# Nanobody substitutions against a bacterial transposase

A glutamate on a helix of the target, a bacterial transposase, lay in the middle of this site, where the starting nanobody met it with hydrogen bonds, a salt bridge and side-chain packing. All structures and outcomes described here came from computation, and none was measured in an experiment.

Target sequence: MTDLGILQEIIEDEFLDIVKNILKPSEEKLRVVLNDKSFIDIRLSQKVKNRFDFHWERRHINGTIFRYDNFPDIRFKHLKSFPEHFHYQKDNKVIEAKFRKSPKQGFKDFMNFVRSYLKKEK

Starting nanobody: QVQLQESGGGLVQPGGSLRLSCAASGLTFRFYSMGWFRQAPGKEREFVAMIGTSRRRTDYADSVKGRFTISRDNGKNTVYLQMDSLKPEDTAVYYCAASQIVTPSLRRPELYDSWGQGTQVTVSS

Backbone model:
């Protein structure tokens, strides 16, 4: 079963190169502060099995956000990835998610996206 | 309330070995990074070793690399420091510490929010 402890171990093992620190504001949320001062909020529901939300916050840097989540919002039923979907640069720009659907594998794919995105901006 | 209790200190001859243990309670142990620090008389508390929430993530002071090994057992809420090839310079009070912070470097004492009472290690002939 995937929990925040497992995701925190993944960050320590594979993604520490982009991370400044990790905070745990609640039982359902971790905040990963990145070296560029952006952050990723990681949420795993305690009530709904396999419900997740991985939000990369950059509005204070460049006005953008990126979020991979699987809330079954009926507005996105047309996407092949439904209920999974990807907010790309803006909250209202929602596209098909190309990440794996399990919380653990999907988290790794999202973090790889973040690392690659940061590398291209250099 | 977080409580950390060290054990395993004592008197040992140069070249000998000791294993320190630190039992933790009052916390969700697997979310904490753990560290060992030491303080000799008249000196500032110095970093010895740390282990992340991942047991694979470890860091050591240069003075102990290759001689000391940190490990953790999340089932027992315990962190260990295996100290081999001990030298008189290793004589100190050893402190266990815990931190909720996960960062690339946890060498500074200010990053740890919980501390044990310490255990004396004395290395002499």

Residues are numbered sequentially along each chain, without an antibody scheme. That glutamate was the target's E12. The binder's CDR2 faced it and its acidic neighbors E9 and D13. CDR1 reached the target's D3, L4, G5 and K24, while CDR3 lay against the strand carrying K20 and I22. Every substitution was made in the binder, on the best design so far.

## Step 1: S54K

S54K ranked lower. In CDR2, serine had rested against the target's E9 and E12, hydrogen-bonding to D13 and, through the backbone, to E12. The lysine variant could not be placed reliably. A positive charge looks attractive among these acids, but the long side chain may not have fitted where serine did. The starting design was kept.

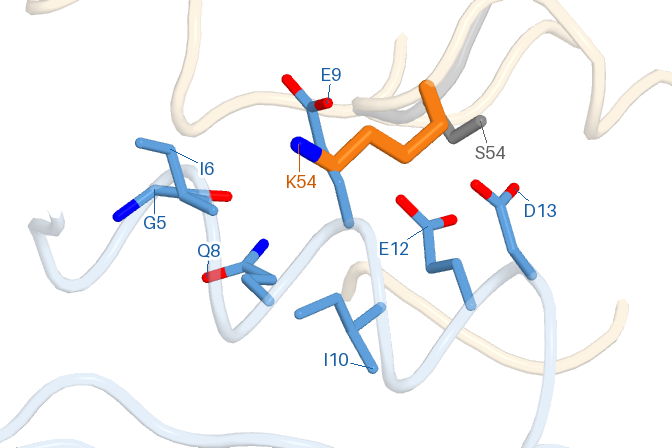
S54K laid onto the earlier pose near target E9, E12 and D13, with the old side chain gray, the new one orange and target residues blue. In every panel, a dashed line is a polar contact in that particular model; only those that persist from model to model count as bonds in the text.

## Step 2: G52V

G52V was a predicted loss and was dropped. Glycine had only grazed the target's E12, and with valine no dependable binding mode emerged. Glycine needs little room and allows unusual backbone angles, so a branched side chain may have crowded or reshaped CDR2.

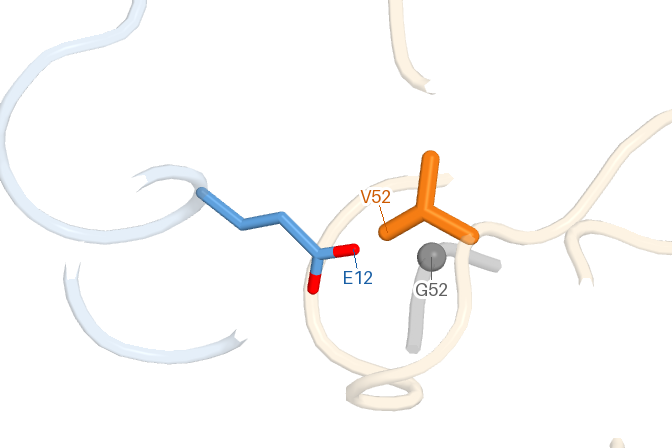
G52V beside target E12.

## Step 3: F31D and S33F

Together, F31D and S33F were expected to give a weaker binder. In CDR1, F31 had lain against the target's L4, G5 and K24, while S33 just brushed E12. The variant's position on the target was uncertain. Replacing a nonpolar ring with a charge could have hurt, as could adding bulk near E12, but the effects were not separated. Neither substitution was kept.

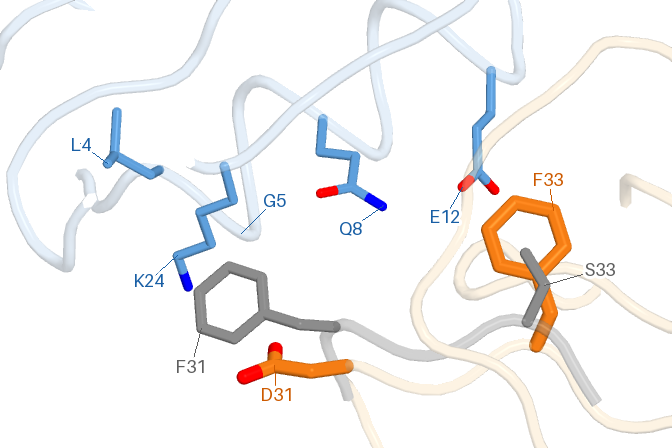
F31D and S33F with target L4, G5, Q8, E12 and K24.

## Step 4: T28D

T28D ranked higher and became the best design so far. Threonine had made no lasting contact, and aspartate brought a negative charge near the target's E27, normally an unfavorable pairing. Elsewhere, the binder's F31 gained packing against the target's Q8, while V102 lost its own contact with Q8 and its backbone hydrogen bond to I22. These contacts did not explain the gain.

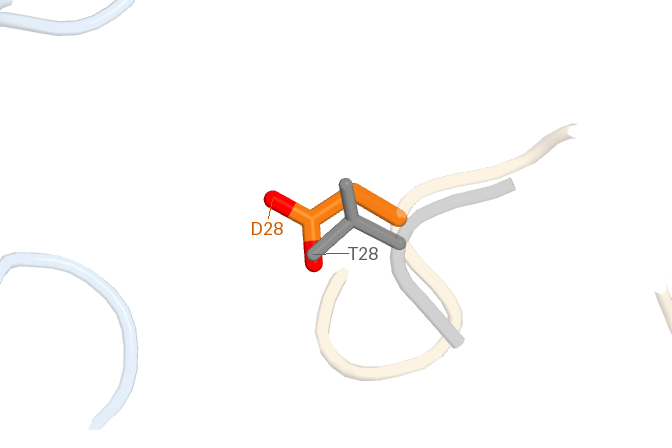
T28D, with no target residue close enough to be drawn.

## Step 5: R30G

A large predicted loss followed R30G, which was discarded. Arginine in CDR1 had formed a salt bridge with the target's D3. Glycine removed both the charge and the reach needed for that pairing, and the complex could no longer be modelled with confidence.

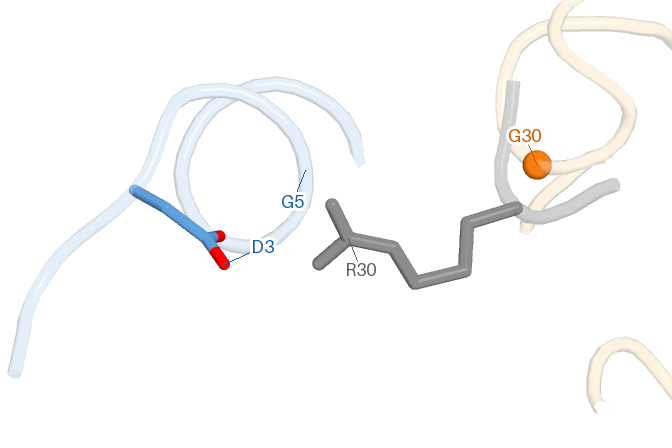
R30G near target D3 and G5.

## Step 6: S99A

S99A ranked far higher and was carried forward with T28D. Neither serine nor alanine at this CDR3 position touched the target consistently. However, the binder's I101 now leaned on the target's N21, and V102 recovered its backbone hydrogen bond to I22, although F31 lost its packing on Q8. Removing the hydroxyl may have helped the loop settle along the target's strand.

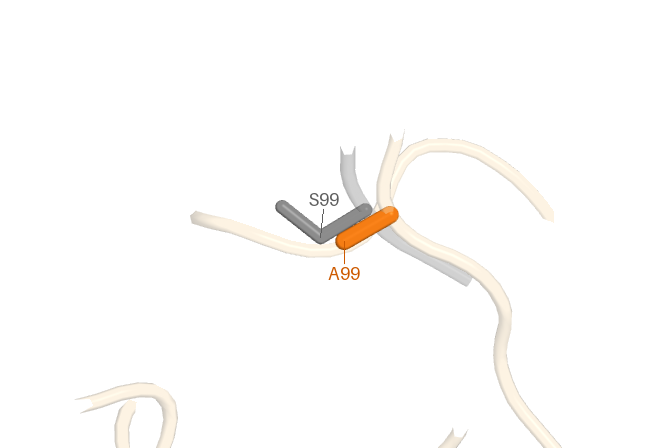
S99A, with no target residue near enough to be shown.

## Step 7: R30I

With R30I, the design was expected to be a much weaker binder, and arginine stayed. The salt bridge to the target's D3 gave way to a faint contact with G5. Isoleucine supplied bulk but no charge, suggesting that simply filling the position was not enough.

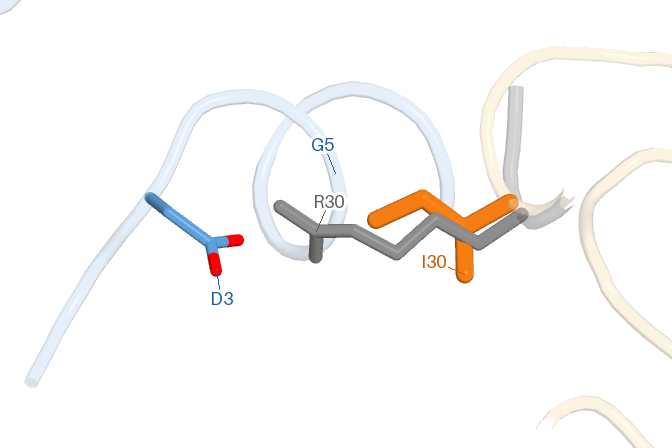
R30I with target D3 and G5.

## Step 8: R57K

R57K ranked far lower and was set aside. This CDR2 arginine had lain across the target's E12 and L16 and formed a salt bridge with E12. Lysine preserved the charge, yet yielded no trustworthy pose. Arginine's longer reach and flat guanidinium group, which can both pack and donate several hydrogen bonds, probably mattered here.

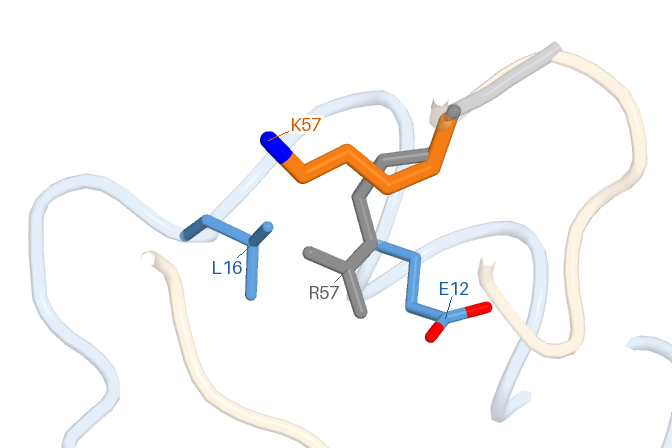
R57K next to target E12 and L16.

## Step 9: T53S and L106M

T53S with L106M produced a predicted gain, and both entered the best design so far. Threonine had hydrogen-bonded to the target's Q8 and E12. Serine kept only the backbone bond to E12 and packed against Q8. Position 106, in CDR3, made no persistent contact as either leucine or methionine.

Other contacts shifted too. The binder's R30 gained packing on the target's G5, F31 a backbone hydrogen bond to Q8, and I101 packing on L23, while S54 lost its contacts with E12. The interface seemed to have resettled, but neither substitution could be credited alone.

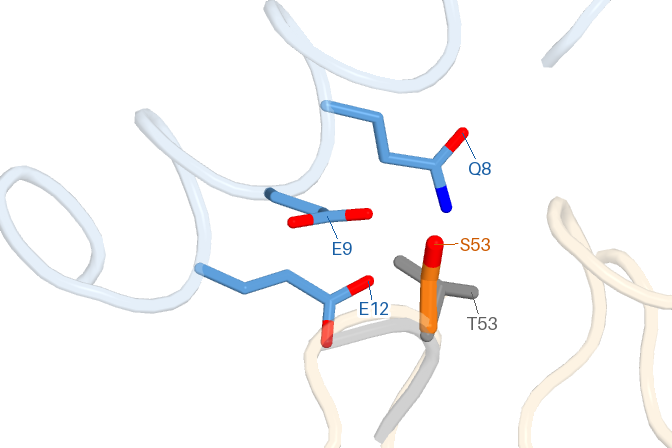
T53S with target Q8, E9 and E12.

## Step 10: G52A

G52A was a large predicted loss, so glycine remained. Alanine, like glycine, only skimmed the target's E12. The binder's S54 regained a backbone hydrogen bond to E12, but S53 lost its packing on Q8 and R57 its packing on E12. Taken with G52V, this suggested that even a methyl group disturbed the fit of CDR2.

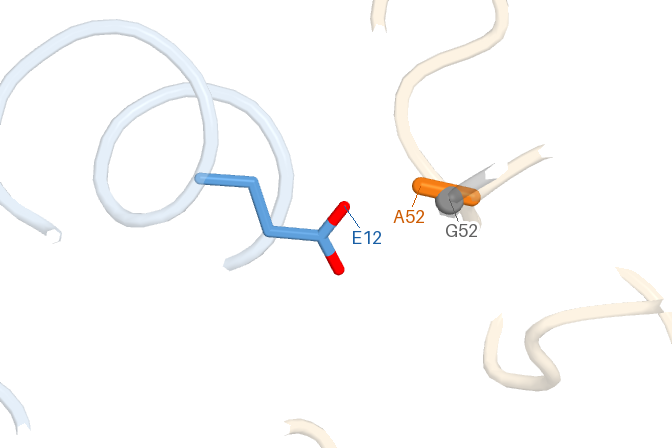
G52A close to target E12.

## Step 11: V102W

V102W ranked far lower and was not retained. Valine had nestled against the target's E12 and I22. Tryptophan kept the packing and backbone bond with I22 and spread onto L16, V19 and N21, but left E12.

The binder's S53 and S54 gained hydrogen bonds, yet R56 and R57 lost their salt bridges to the target's E9 and E12, respectively, and F31 lost its bond to Q8. The large ring apparently won local contact by displacing the other loops.

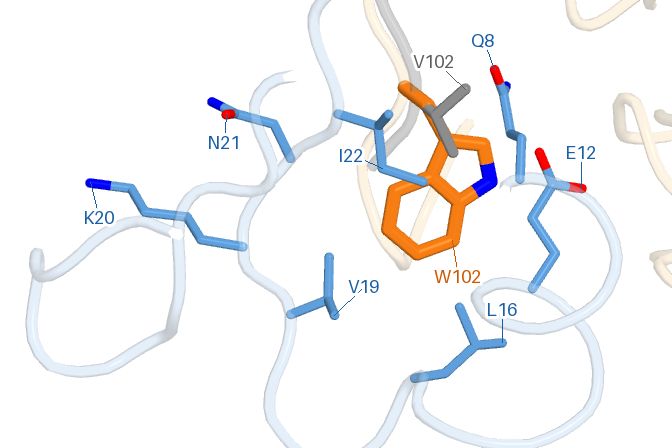
V102W among target E12, L16, V19, N21 and I22.

## Step 12: R30K

R30K left the ranking essentially unchanged, and the best design so far kept arginine. Lysine maintained the salt bridge with the target's D3, though not the packing on G5. Set beside the glycine and isoleucine results, this pointed to positive charge as the main need at position 30, whereas charge alone had not sufficed at position 57.

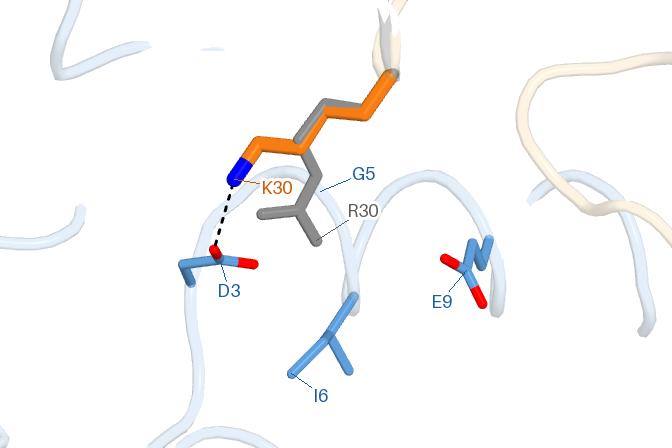
R30K near target D3, G5, I6 and E9.

## Step 13: P104L

The P104L variant was expected to be a weaker binder and was dropped. Proline in CDR3 had lightly touched the target's L16, V19 and K20. Leucine packed on L16, and the binder's S54 regained its backbone bond to E12, but R57 lost its salt bridge and R30 its contact with G5. Proline's rigidity may have helped hold the loop in a shape that suited the wider interface.

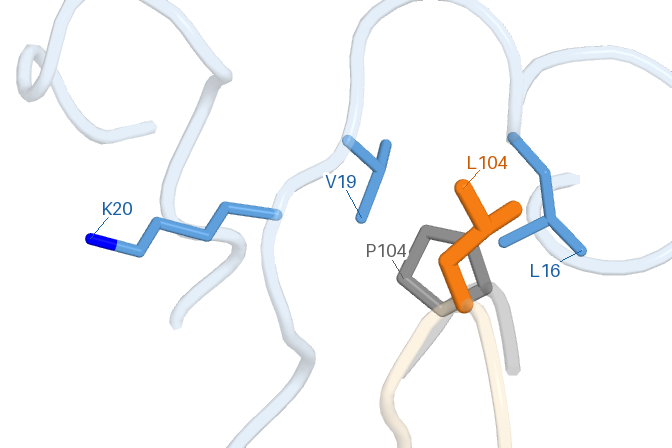
P104L with target L16, V19 and K20.

## Step 14: F31S

F31S ranked far lower, and phenylalanine was retained. Serine preserved the backbone hydrogen bond to the target's Q8 but gave up the packing on L4, G5 and K24. A new salt bridge between the binder's D28 and the target's K24 did not compensate. The ring's coverage of this patch was probably what mattered.

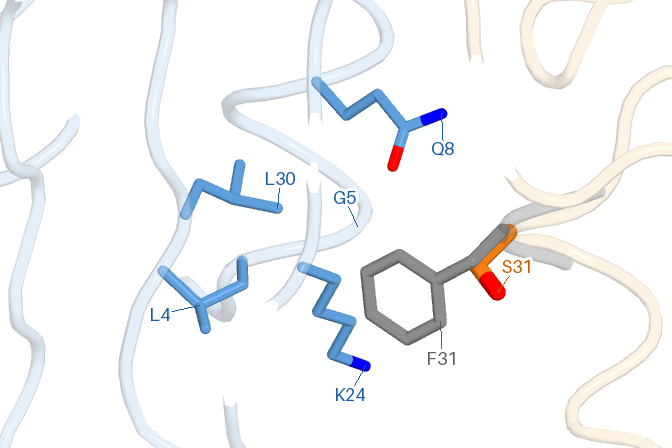
F31S facing target L4, G5, Q8 and K24.

## Step 15: S53G

S53G brought no clear predicted gain or loss, so serine stayed. Glycine lost the packing on the target's Q8 but kept the backbone bond to E12. Meanwhile, the binder's S54 settled against E12 and T103 against N21. Position 53 thus seemed to contribute mainly through its backbone.

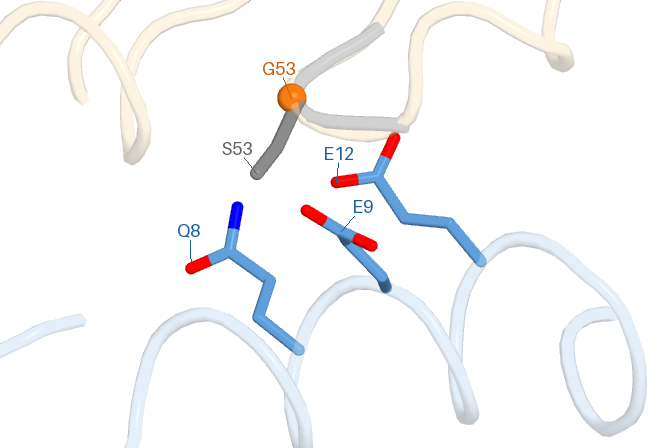
S53G beside target Q8, E9 and E12.

## Step 16: F31M and S54G

Combining F31M and S54G gave a large predicted loss, and neither was adopted. Methionine reproduced phenylalanine's contacts with the target's L4, G5, K24 and Q8. Glycine lost serine's hydrogen bond to D13 and only brushed E9 and E12.

The binder's S53 traded packing on Q8 for hydrogen bonds to Q8 and E12, R30 left G5, and R56 lost its salt bridge with E9. The missing polar contacts offered a plausible cause, but a poorer fit of flexible methionine could not be excluded.

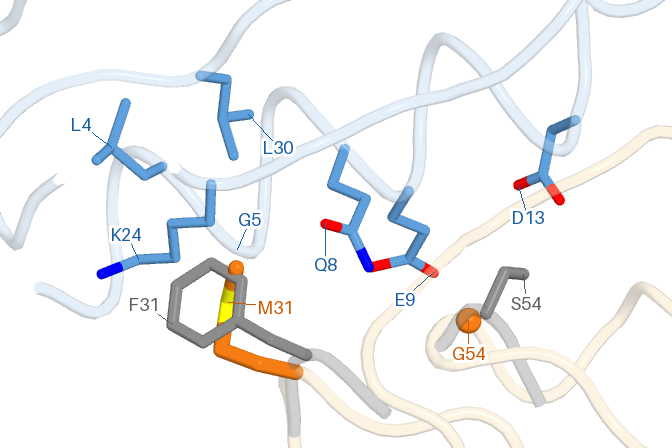
F31M and S54G with target L4, G5, Q8, E9, D13 and K24.

## The resulting design

The best design overall came from step 9 and carried T28D, T53S, S99A and L106M. It ranked far higher than the start, and its interface was predicted with confidence.

Final nanobody: QVQLQESGGGLVQPGGSLRLSCAASGLDFRFYSMGWFRQAPGKEREFVAMIGSSRRRTDYADSVKGRFTISRDNGKNTVYLQMDSLKPEDTAVYYCAAAQIVTPSMRRPELYDSWGQGTQVTVSS

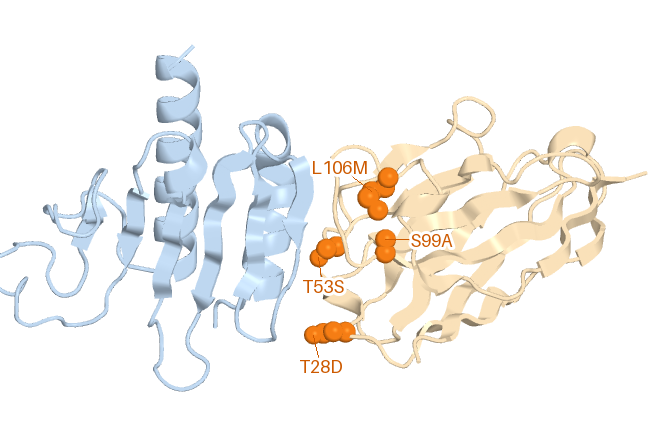
The whole final complex, with the target pale blue, the binder pale orange and side chains that differ from the start as orange spheres.

## What this target wants from a binder

The predictions favored positive side chains placed against the target's acids: arginine or lysine at binder position 30 for D3, and arginine specifically at 57 for E12 and L16. R56, which was never varied, paired with E9 and D13. Between these residues, the models preferred glycine at 52, serine or glycine at 53 with a backbone bond to E12, and serine at 54 to reach D13.

For packing, they favored phenylalanine at 31 over the target's L4, G5 and K24, and a compact valine at 102 against E12 and I22. Alanine at 99 and proline at 104 probably supported CDR3, where I101 met N21 and L23. Aspartate at 28 was preferred to threonine for no evident reason.

The predictions argued against removing the charge at 30, shrinking 31 to serine, adding a side chain at 52, placing lysine at 54 or 57, and putting tryptophan at 102 or leucine at 104. Extra local contact did not pay when salt bridges to the acidic helix were lost with it.